# Nanobody swaps against a PqqD family protein

The target was a PqqD family protein from Pseudomonadota.

Target sequence: MEQLFRRSGDIFAAPLDESVLLLNAETGRYHGLNGVAARIWEMLEQPVGEAELVSGLVAEFDVTPEECRREVSAFLTHLRDRGLLSAE

Starting nanobody, numbered sequentially: QVQLVESGGGLVQVGGSLRLSCVVSGSVSSKYTIGWYRQAPGKRREMVADITSDGFMTYAGSVKGRFTISRDNAKKTSYLQMNNVKPEDTGVYYCRLESRNDYWGQGTQVTVSS

Computed backbone of the complex, before any changes:
């Protein structure tokens, strides 16, 4: 069974032109997401696995599955390190 | 050896703008996070903004909407655009490179005057 990723509960989002601005209420910090990053955050509205993220992004963007997997994995790590993903 | 050199600091009037640059030299992969920190006299060094190699940006709440971080991977350079500056933005601004190791620049002074 693949691990599911989900948003932390204290994150508020607002659209900003072509990007998304996130407020982490726990840390008081703001995060700017654009392009593929904003799309990944949208898909995380519900718990989702890495394989589903990759499959969805390859279908929408001109990217190879291998490149996409590397970028998704790196981005999920950045989200986790900044407290934007739930520990569970 | 990895080295970070900040530039662009100086005197700026309240409400004005200033652009800081941080050039990375030495042997480093393109997979690094680069950040800006600042320290006013008698205060703790605080995070201002950082940007990952894939463009994920993080800002301190105190600079939301006023500062913009960017990077040019080809030039190994990060920029901090400071707009609508306030007196509390006065301090030494340090560039930090996050990889397996942390590297810091020497800092560049920003002084906001009224």
């Amino acid at each position: 069974m693949e691990q599911l990723f989900r948003r932390s509960g204290d994150i508020f989002a607002a659209p900003l032109d072509e990007s998304v601005l996130l407020l982490n209420a726990e840390t008081g910090r703001y995060h700017g997401l654009n392009g593929v990053a904003a799309r990944i955050w949208e898909m995380l509205e519900q718990p989702v696995g890495e394989a589903e993220l990759v499959s969805g992004l390859v279908a929408e963007f001109d990217v190879t599955p291998e490149e996409c997997r590397r970028e998704v994995s790196a981005f999920l790590t950045h989200l986790r390190d900044r407290g934007l993903l739930s520990a569970e | 050896q990895v080295q970070l050199v900040e530039s662009g600091g100086g005197l700026v009037q309240v409400g004005g703008s200033l652009r800081l640059s941080c050039v990375v030299s030495g042997s480093v992969s393109s997979k690094y996070t680069i950040g800006w920190y600042r320290q006013a006299p008698g205060k703790r060094r605080e995070m201002v903004a950082d940007i990952t190699s894939d463009g994920f940006m993080t800002y301190a709440g105190s600079v939301k909407g006023r500062f913009t971080i960017s990077r040019d991977n080809a030039k190994k350079t990060s920029y901090l655009q400071m707009n609508n500056v306030k007196p509390e933005d006065t301090g030494v601004y340090y560039c930090r490179l996050e990889s397996r190791n942390d590297y810091w620049g020497q800092g560049t002074q920003v002084t906001v005057s009224s």

All structures and binding effects here were computed, and none was measured.

## The CDR2 strand and salt bridge

The first mutant combined G55T and T58L in the binder's CDR2. G55 had grazed target G32, while T58 lay against target R29 and hydrogen-bonded to target H31. Predicted target engagement fell relative to the starting design, which remained the baseline. No reliable pose emerged. Leucine lacks threonine's hydrogen-bonding hydroxyl, but either swap could have been responsible.

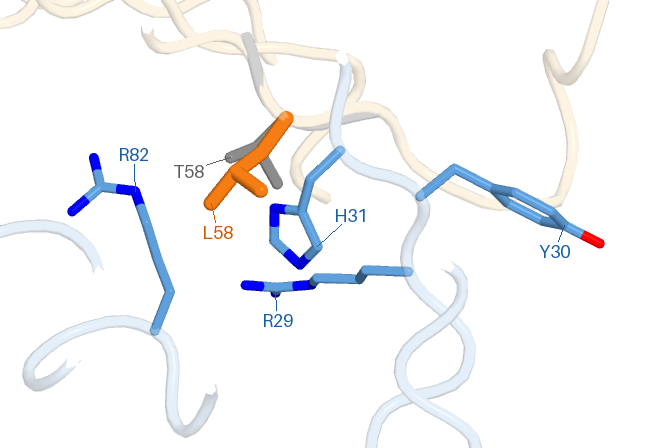
T58L laid onto the baseline pose, with the old side chain gray, the new one orange and target R29, Y30, H31 and R82 blue. Each close-up shows one of several predicted models, with close polar atoms joined by dashes; some don't hold up in repeat predictions, and the text doesn't count them.

D50T and T58S changed the aspartate that formed a salt bridge with target R82 and the threonine beside target R29 and H31. Their modelled effect on binding was negative. The complex could not be placed with confidence. Losing the charge at position 50 was a plausible cause, though the methyl group of T58 may also have mattered.

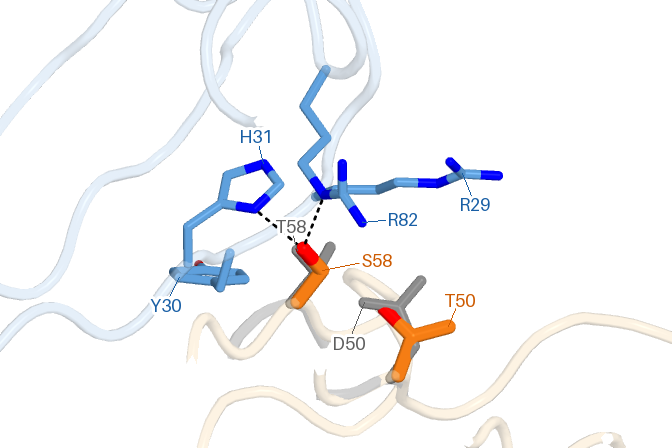
D50T and T58S with target R29, Y30, H31 and R82.

D50W replaced the partner of target R82 and nothing else. Introducing it lowered the predicted affinity, and the binder found no dependable position. A bulky, neutral indole cannot form a salt bridge, so this site probably needed the acid, a small side chain, or both.

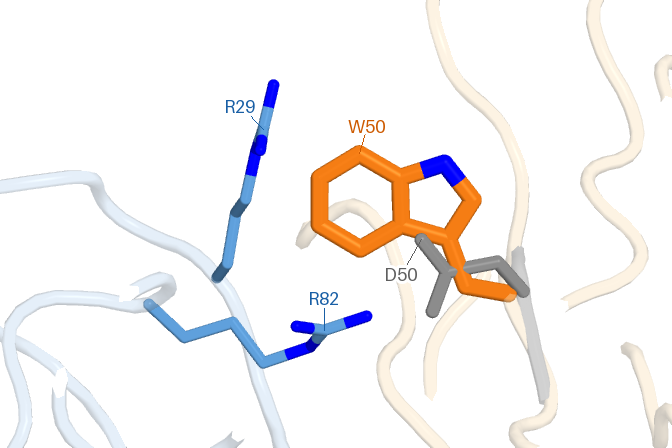
D50W laid onto the baseline pose beside target R29 and R82.

## The CDR2 turn and the target helix

The next mutant carried D54T and G55A. D54 had sat near target E71, another acid, and G55 had only brushed target G32. Predicted engagement improved, and this mutant became the baseline. T54 rested against target A74 and hydrogen-bonded to target H78, while A55 still made little contact. Relief of charge repulsion and a closer fit to the helix were likely reasons, although the two swaps were not separated.

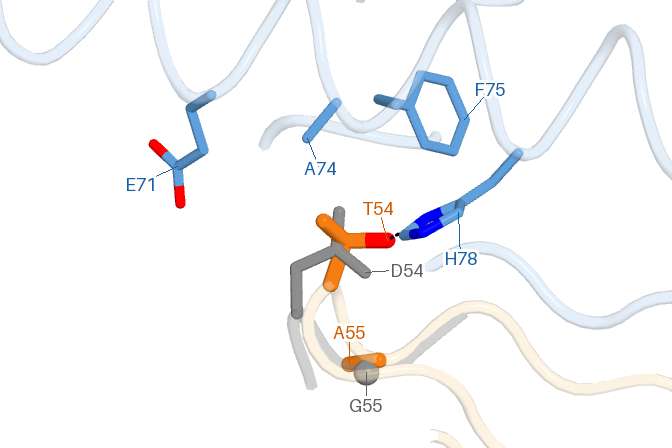
D54T and G55A with target E71, A74, F75 and H78.

T52L and T58R enlarged two binder threonines, the first touching target H78 and the second target R29 and H31. The computed effect on binding was strongly negative, with no trustworthy pose. An arginine near target R29 and R82 may have been repelled, and leucine may have crowded the helix.

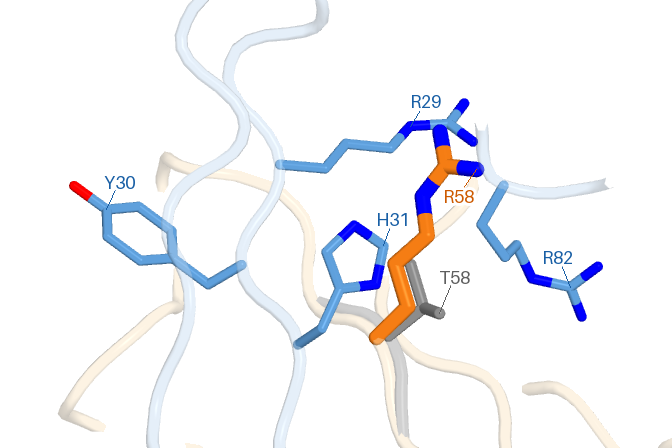
T58R laid onto the baseline pose among target R29, Y30, H31 and R82.

T54Q lengthened the residue that contacted target A74 and H78. The swap raised the predicted affinity and was carried into the baseline. Q54 hydrogen-bonded to the backbone and side chain of target E71 and leaned on target F75. Elsewhere, binder K31 gained a salt bridge to target E71, and binder T58 a hydrogen bond to target R82. A neutral amide apparently suited the acid that aspartate would have repelled.

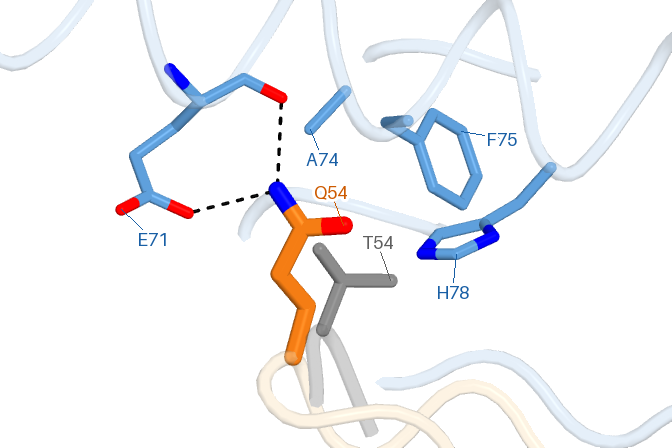
T54Q with target E71, A74, F75 and H78.

T52S trimmed the side chain against target H78, and Q54E put a charge on the one bonded to target E71. Modelled engagement dropped far below the baseline. S52 still touched target H78 and E54 hydrogen-bonded to it, but E54 also lay close to target E71. Renewed repulsion seemed the likeliest explanation, though a cost from T52S could not be excluded.

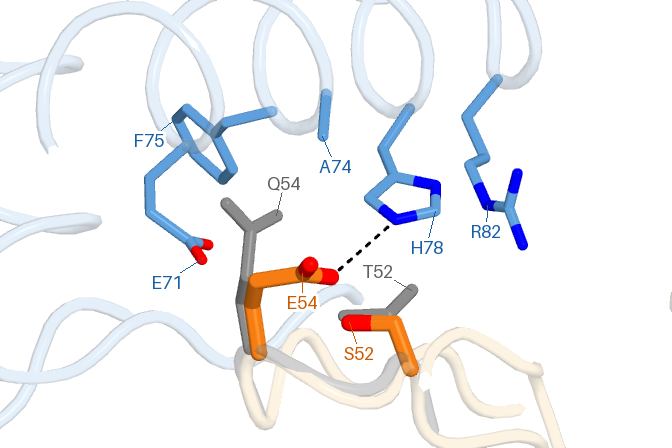
T52S and Q54E with target E71, F75, H78 and R82.

T52Y was then paired with F56Y. T52 had touched target H78, and F56 had nestled among target H31, L33, F75, H78, L79, R82 and L84. The predicted effect on binding was negative. Y56 kept those neighbours and hydrogen-bonded to target H31, while Y52 reached target F75. Binder T33 met target H78, and binder A55 made a backbone hydrogen bond with target N34. However, binder Q54 lost its hold on target E71 and F75, suggesting that the added bulk shifted the turn at a net cost.

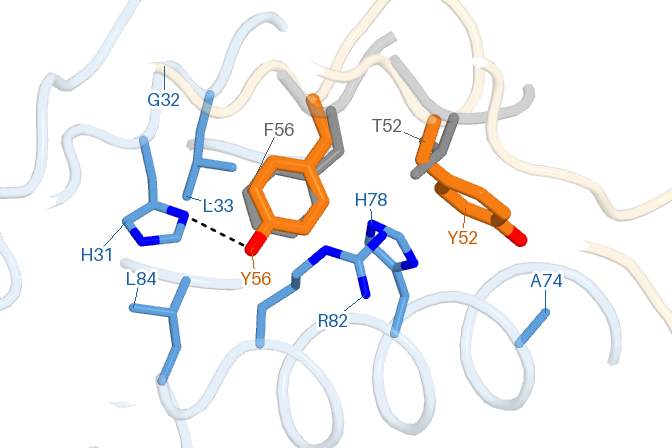
T52Y and F56Y with target H31, L33, H78, R82 and L84.

## The pocket and neighbouring target R82

D50W was tried again on the current baseline, removing the acid paired with target R82. This time it lowered the expected affinity sharply, again without a reliable pose. The changes in the turn had apparently not made D50 dispensable.

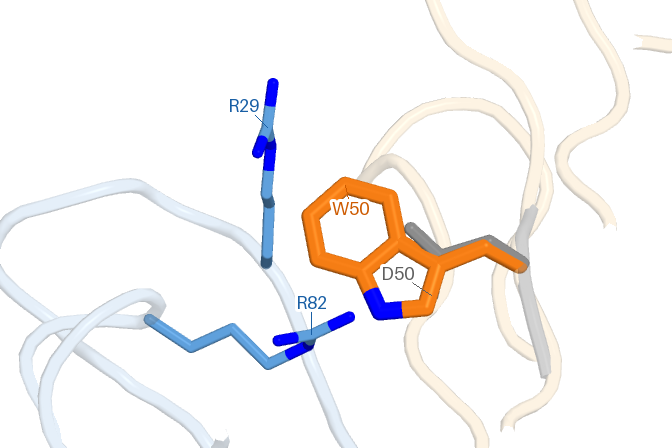
D50W laid onto the baseline pose near target R29 and R82.

Q54T and F56L came together. Q54 had engaged target E71 and F75, and F56 had filled the largely hydrophobic pocket between the target's strand and helix. Predicted engagement improved greatly, making this the new baseline. L56 contacted target L33, H78, L79 and L84. T54 lay against target A74 and F75, and both it and binder T52 hydrogen-bonded to target H78.

Only F56L distinguished this mutant from the earlier D54T and G55A baseline, so leucine accounted for the gain over that design. The smaller side chain perhaps let the turn settle better against the helix.

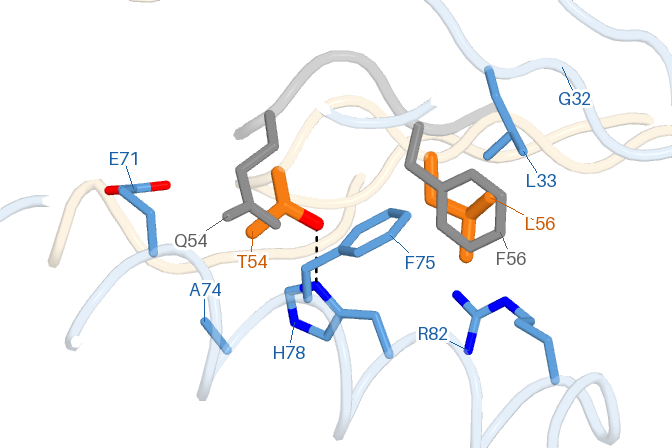
Q54T and F56L with target L33, E71, A74, F75 and H78.

T54Y and L56S altered the threonine bonded to target H78 and the leucine in the pocket. Their computed effect on binding was strongly negative, and no convincing complex formed. Serine probably left the pocket underfilled, while tyrosine may have been too large for the turn.

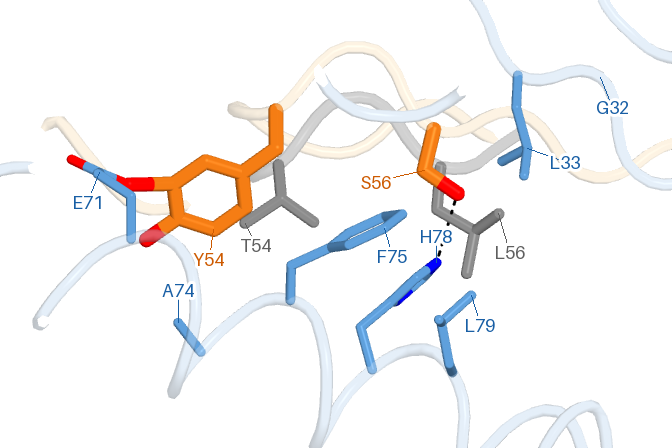
T54Y and L56S with target L33, A74, F75, H78 and L79.

L56H changed only the residue surrounded by target L33, H78, L79 and L84. Introducing it cut the predicted affinity severely. The pose was too uncertain to read, but a polar imidazole would be costly to bury among leucines, suggesting that size alone did not satisfy the pocket.

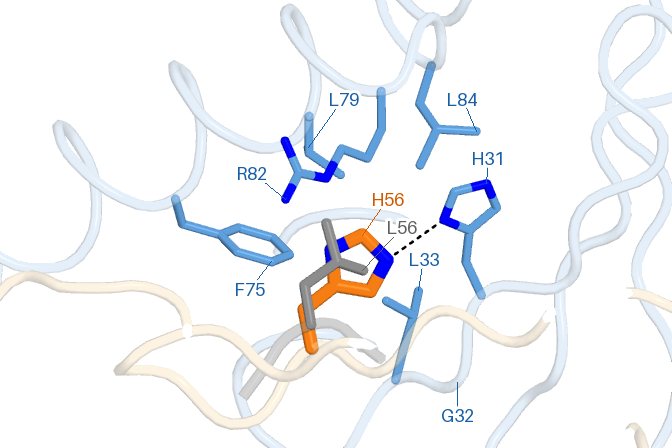
L56H with target H31, L33, F75, L79 and L84.

## The strand pairing and the helix face

M57L and Y59H changed binder residues that paired through their backbones with target G32 and Y30, respectively, and also rested against them. Predicted engagement was comparable to the baseline, which was kept. The backbone hydrogen bonds survived, but the packing at both positions was lost, as were binder L56's contact with target L84 and binder T58's bond to target R82. These positions seemed to contribute mainly through the backbone.

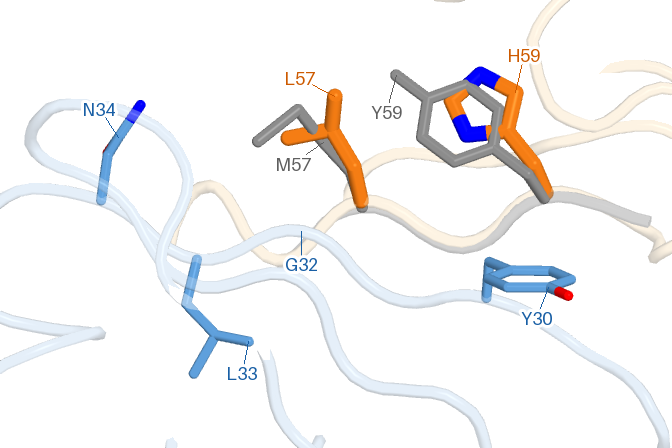
M57L and Y59H with target Y30, G32, L33 and N34.

S53I replaced a serine that only skimmed target H78. The modelled effect on binding was negative. Isoleucine made equally little contact, so the contacts did not explain the loss.

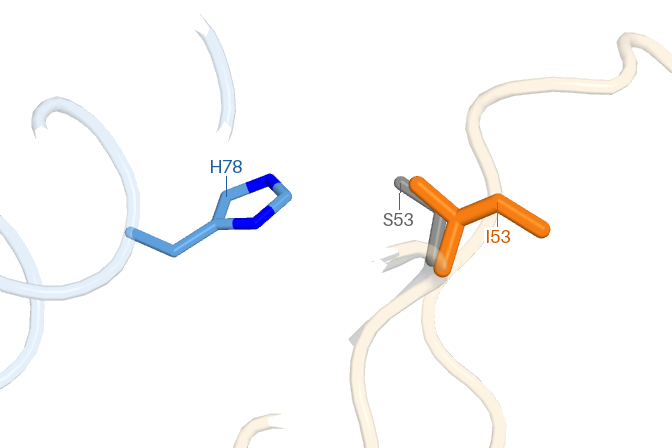
S53I beside target H78.

T58I and Y59E followed. T58 had hydrogen-bonded to target H31 and R82, and Y59 had lain along target Y30. The pair lowered the predicted affinity greatly and left no dependable pose. Loss of the T58 hydroxyl was consistent with earlier mutants, but the new charge at position 59 could also have contributed.

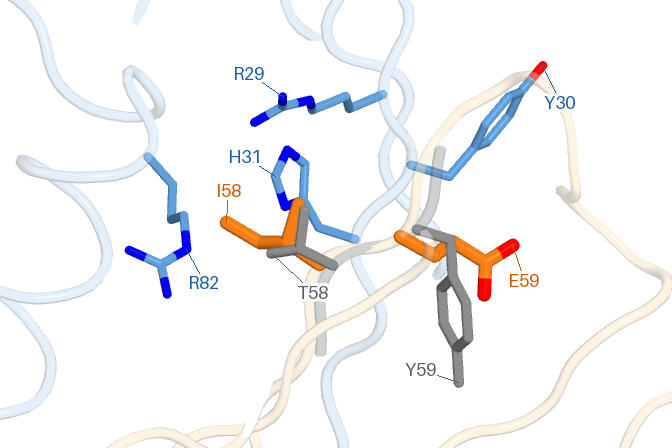
T58I and Y59E laid onto the baseline pose with target R29, Y30, H31 and R82.

T52Y, now alone, replaced a threonine that touched and hydrogen-bonded to target H78. Computed engagement was reduced relative to the baseline. Y52 lay against target F75 and H78, and binder T54 and A55 gained backbone hydrogen bonds to target N34. However, T54 lost its packing with target A74 and F75 and its bond to target H78. As before, the ring appeared to push the turn away from the helix.

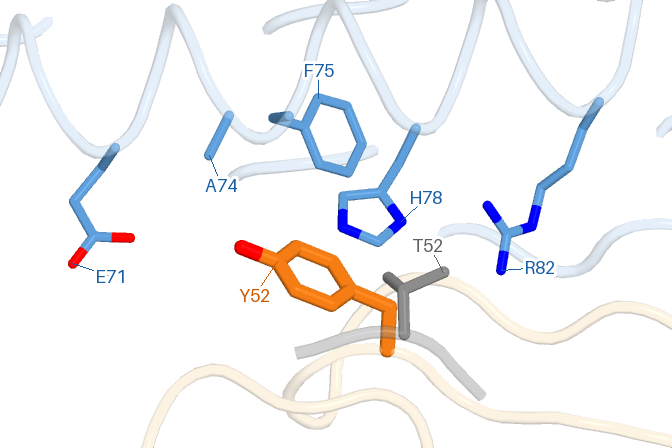
T52Y with target E71, A74, F75, H78 and R82.

T33D in CDR1 was combined with L56S. Binder T33 had scarcely reached target R82, whereas L56 had occupied the pocket. The predicted effect on binding was strongly negative, and no reliable pose was found. An acid near target R82 did not rescue the pair, whose loss probably reflected the emptied pocket, although neither swap was tested alone.

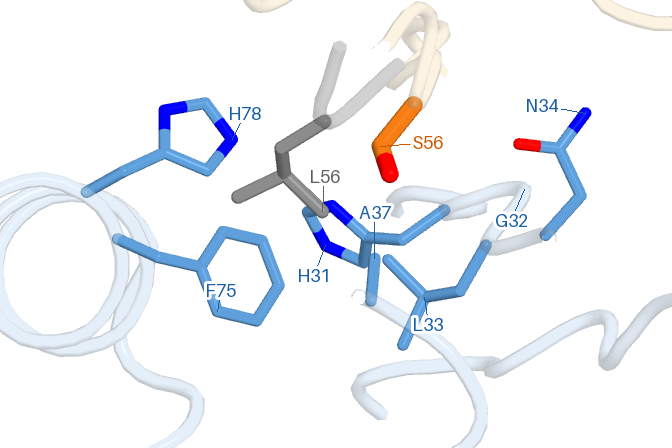
L56S with target H31, G32, L33, F75 and H78.

## The whole interface

The best design carried D54T, G55A and F56L. It was predicted to bind far better than the starting nanobody, and its interface was modelled with confidence.

Final sequence: QVQLVESGGGLVQVGGSLRLSCVVSGSVSSKYTIGWYRQAPGKRREMVADITSTALMTYAGSVKGRFTISRDNAKKTSYLQMNNVKPEDTGVYYCRLESRNDYWGQGTQVTVSS

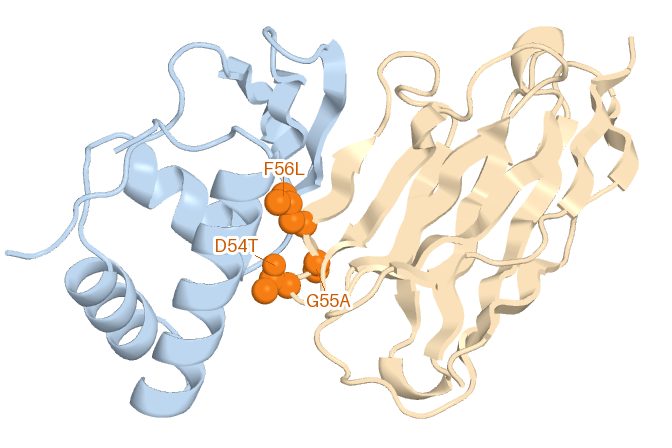
The final complex, with the target pale blue, the binder pale orange and side chains that differ from the start as orange spheres.

The predictions favored an interface carried by CDR2, with leucine at binder position 56 in the pocket lined by target L33, H78, L79 and L84. Leucine outperformed phenylalanine despite touching less of the target, and every mutant with histidine or serine there fared much worse.

Along the helix, they favored threonine at binder position 52 and a neutral hydrogen-bonding side chain at 54. Glutamine beat threonine at 54 alongside F56, but was not tried with L56. They also favored keeping binder D50 opposite target R82 and binder T58 beside target H31, although T58 was never changed alone. Binder positions 57 and 59 paired with the target strand through their backbones and tolerated leucine and histidine. The changes to avoid, by these predictions, were a polar residue in the pocket, an acid near target E71, loss of the salt bridge to target R82, and added bulk at binder positions 52 or 53.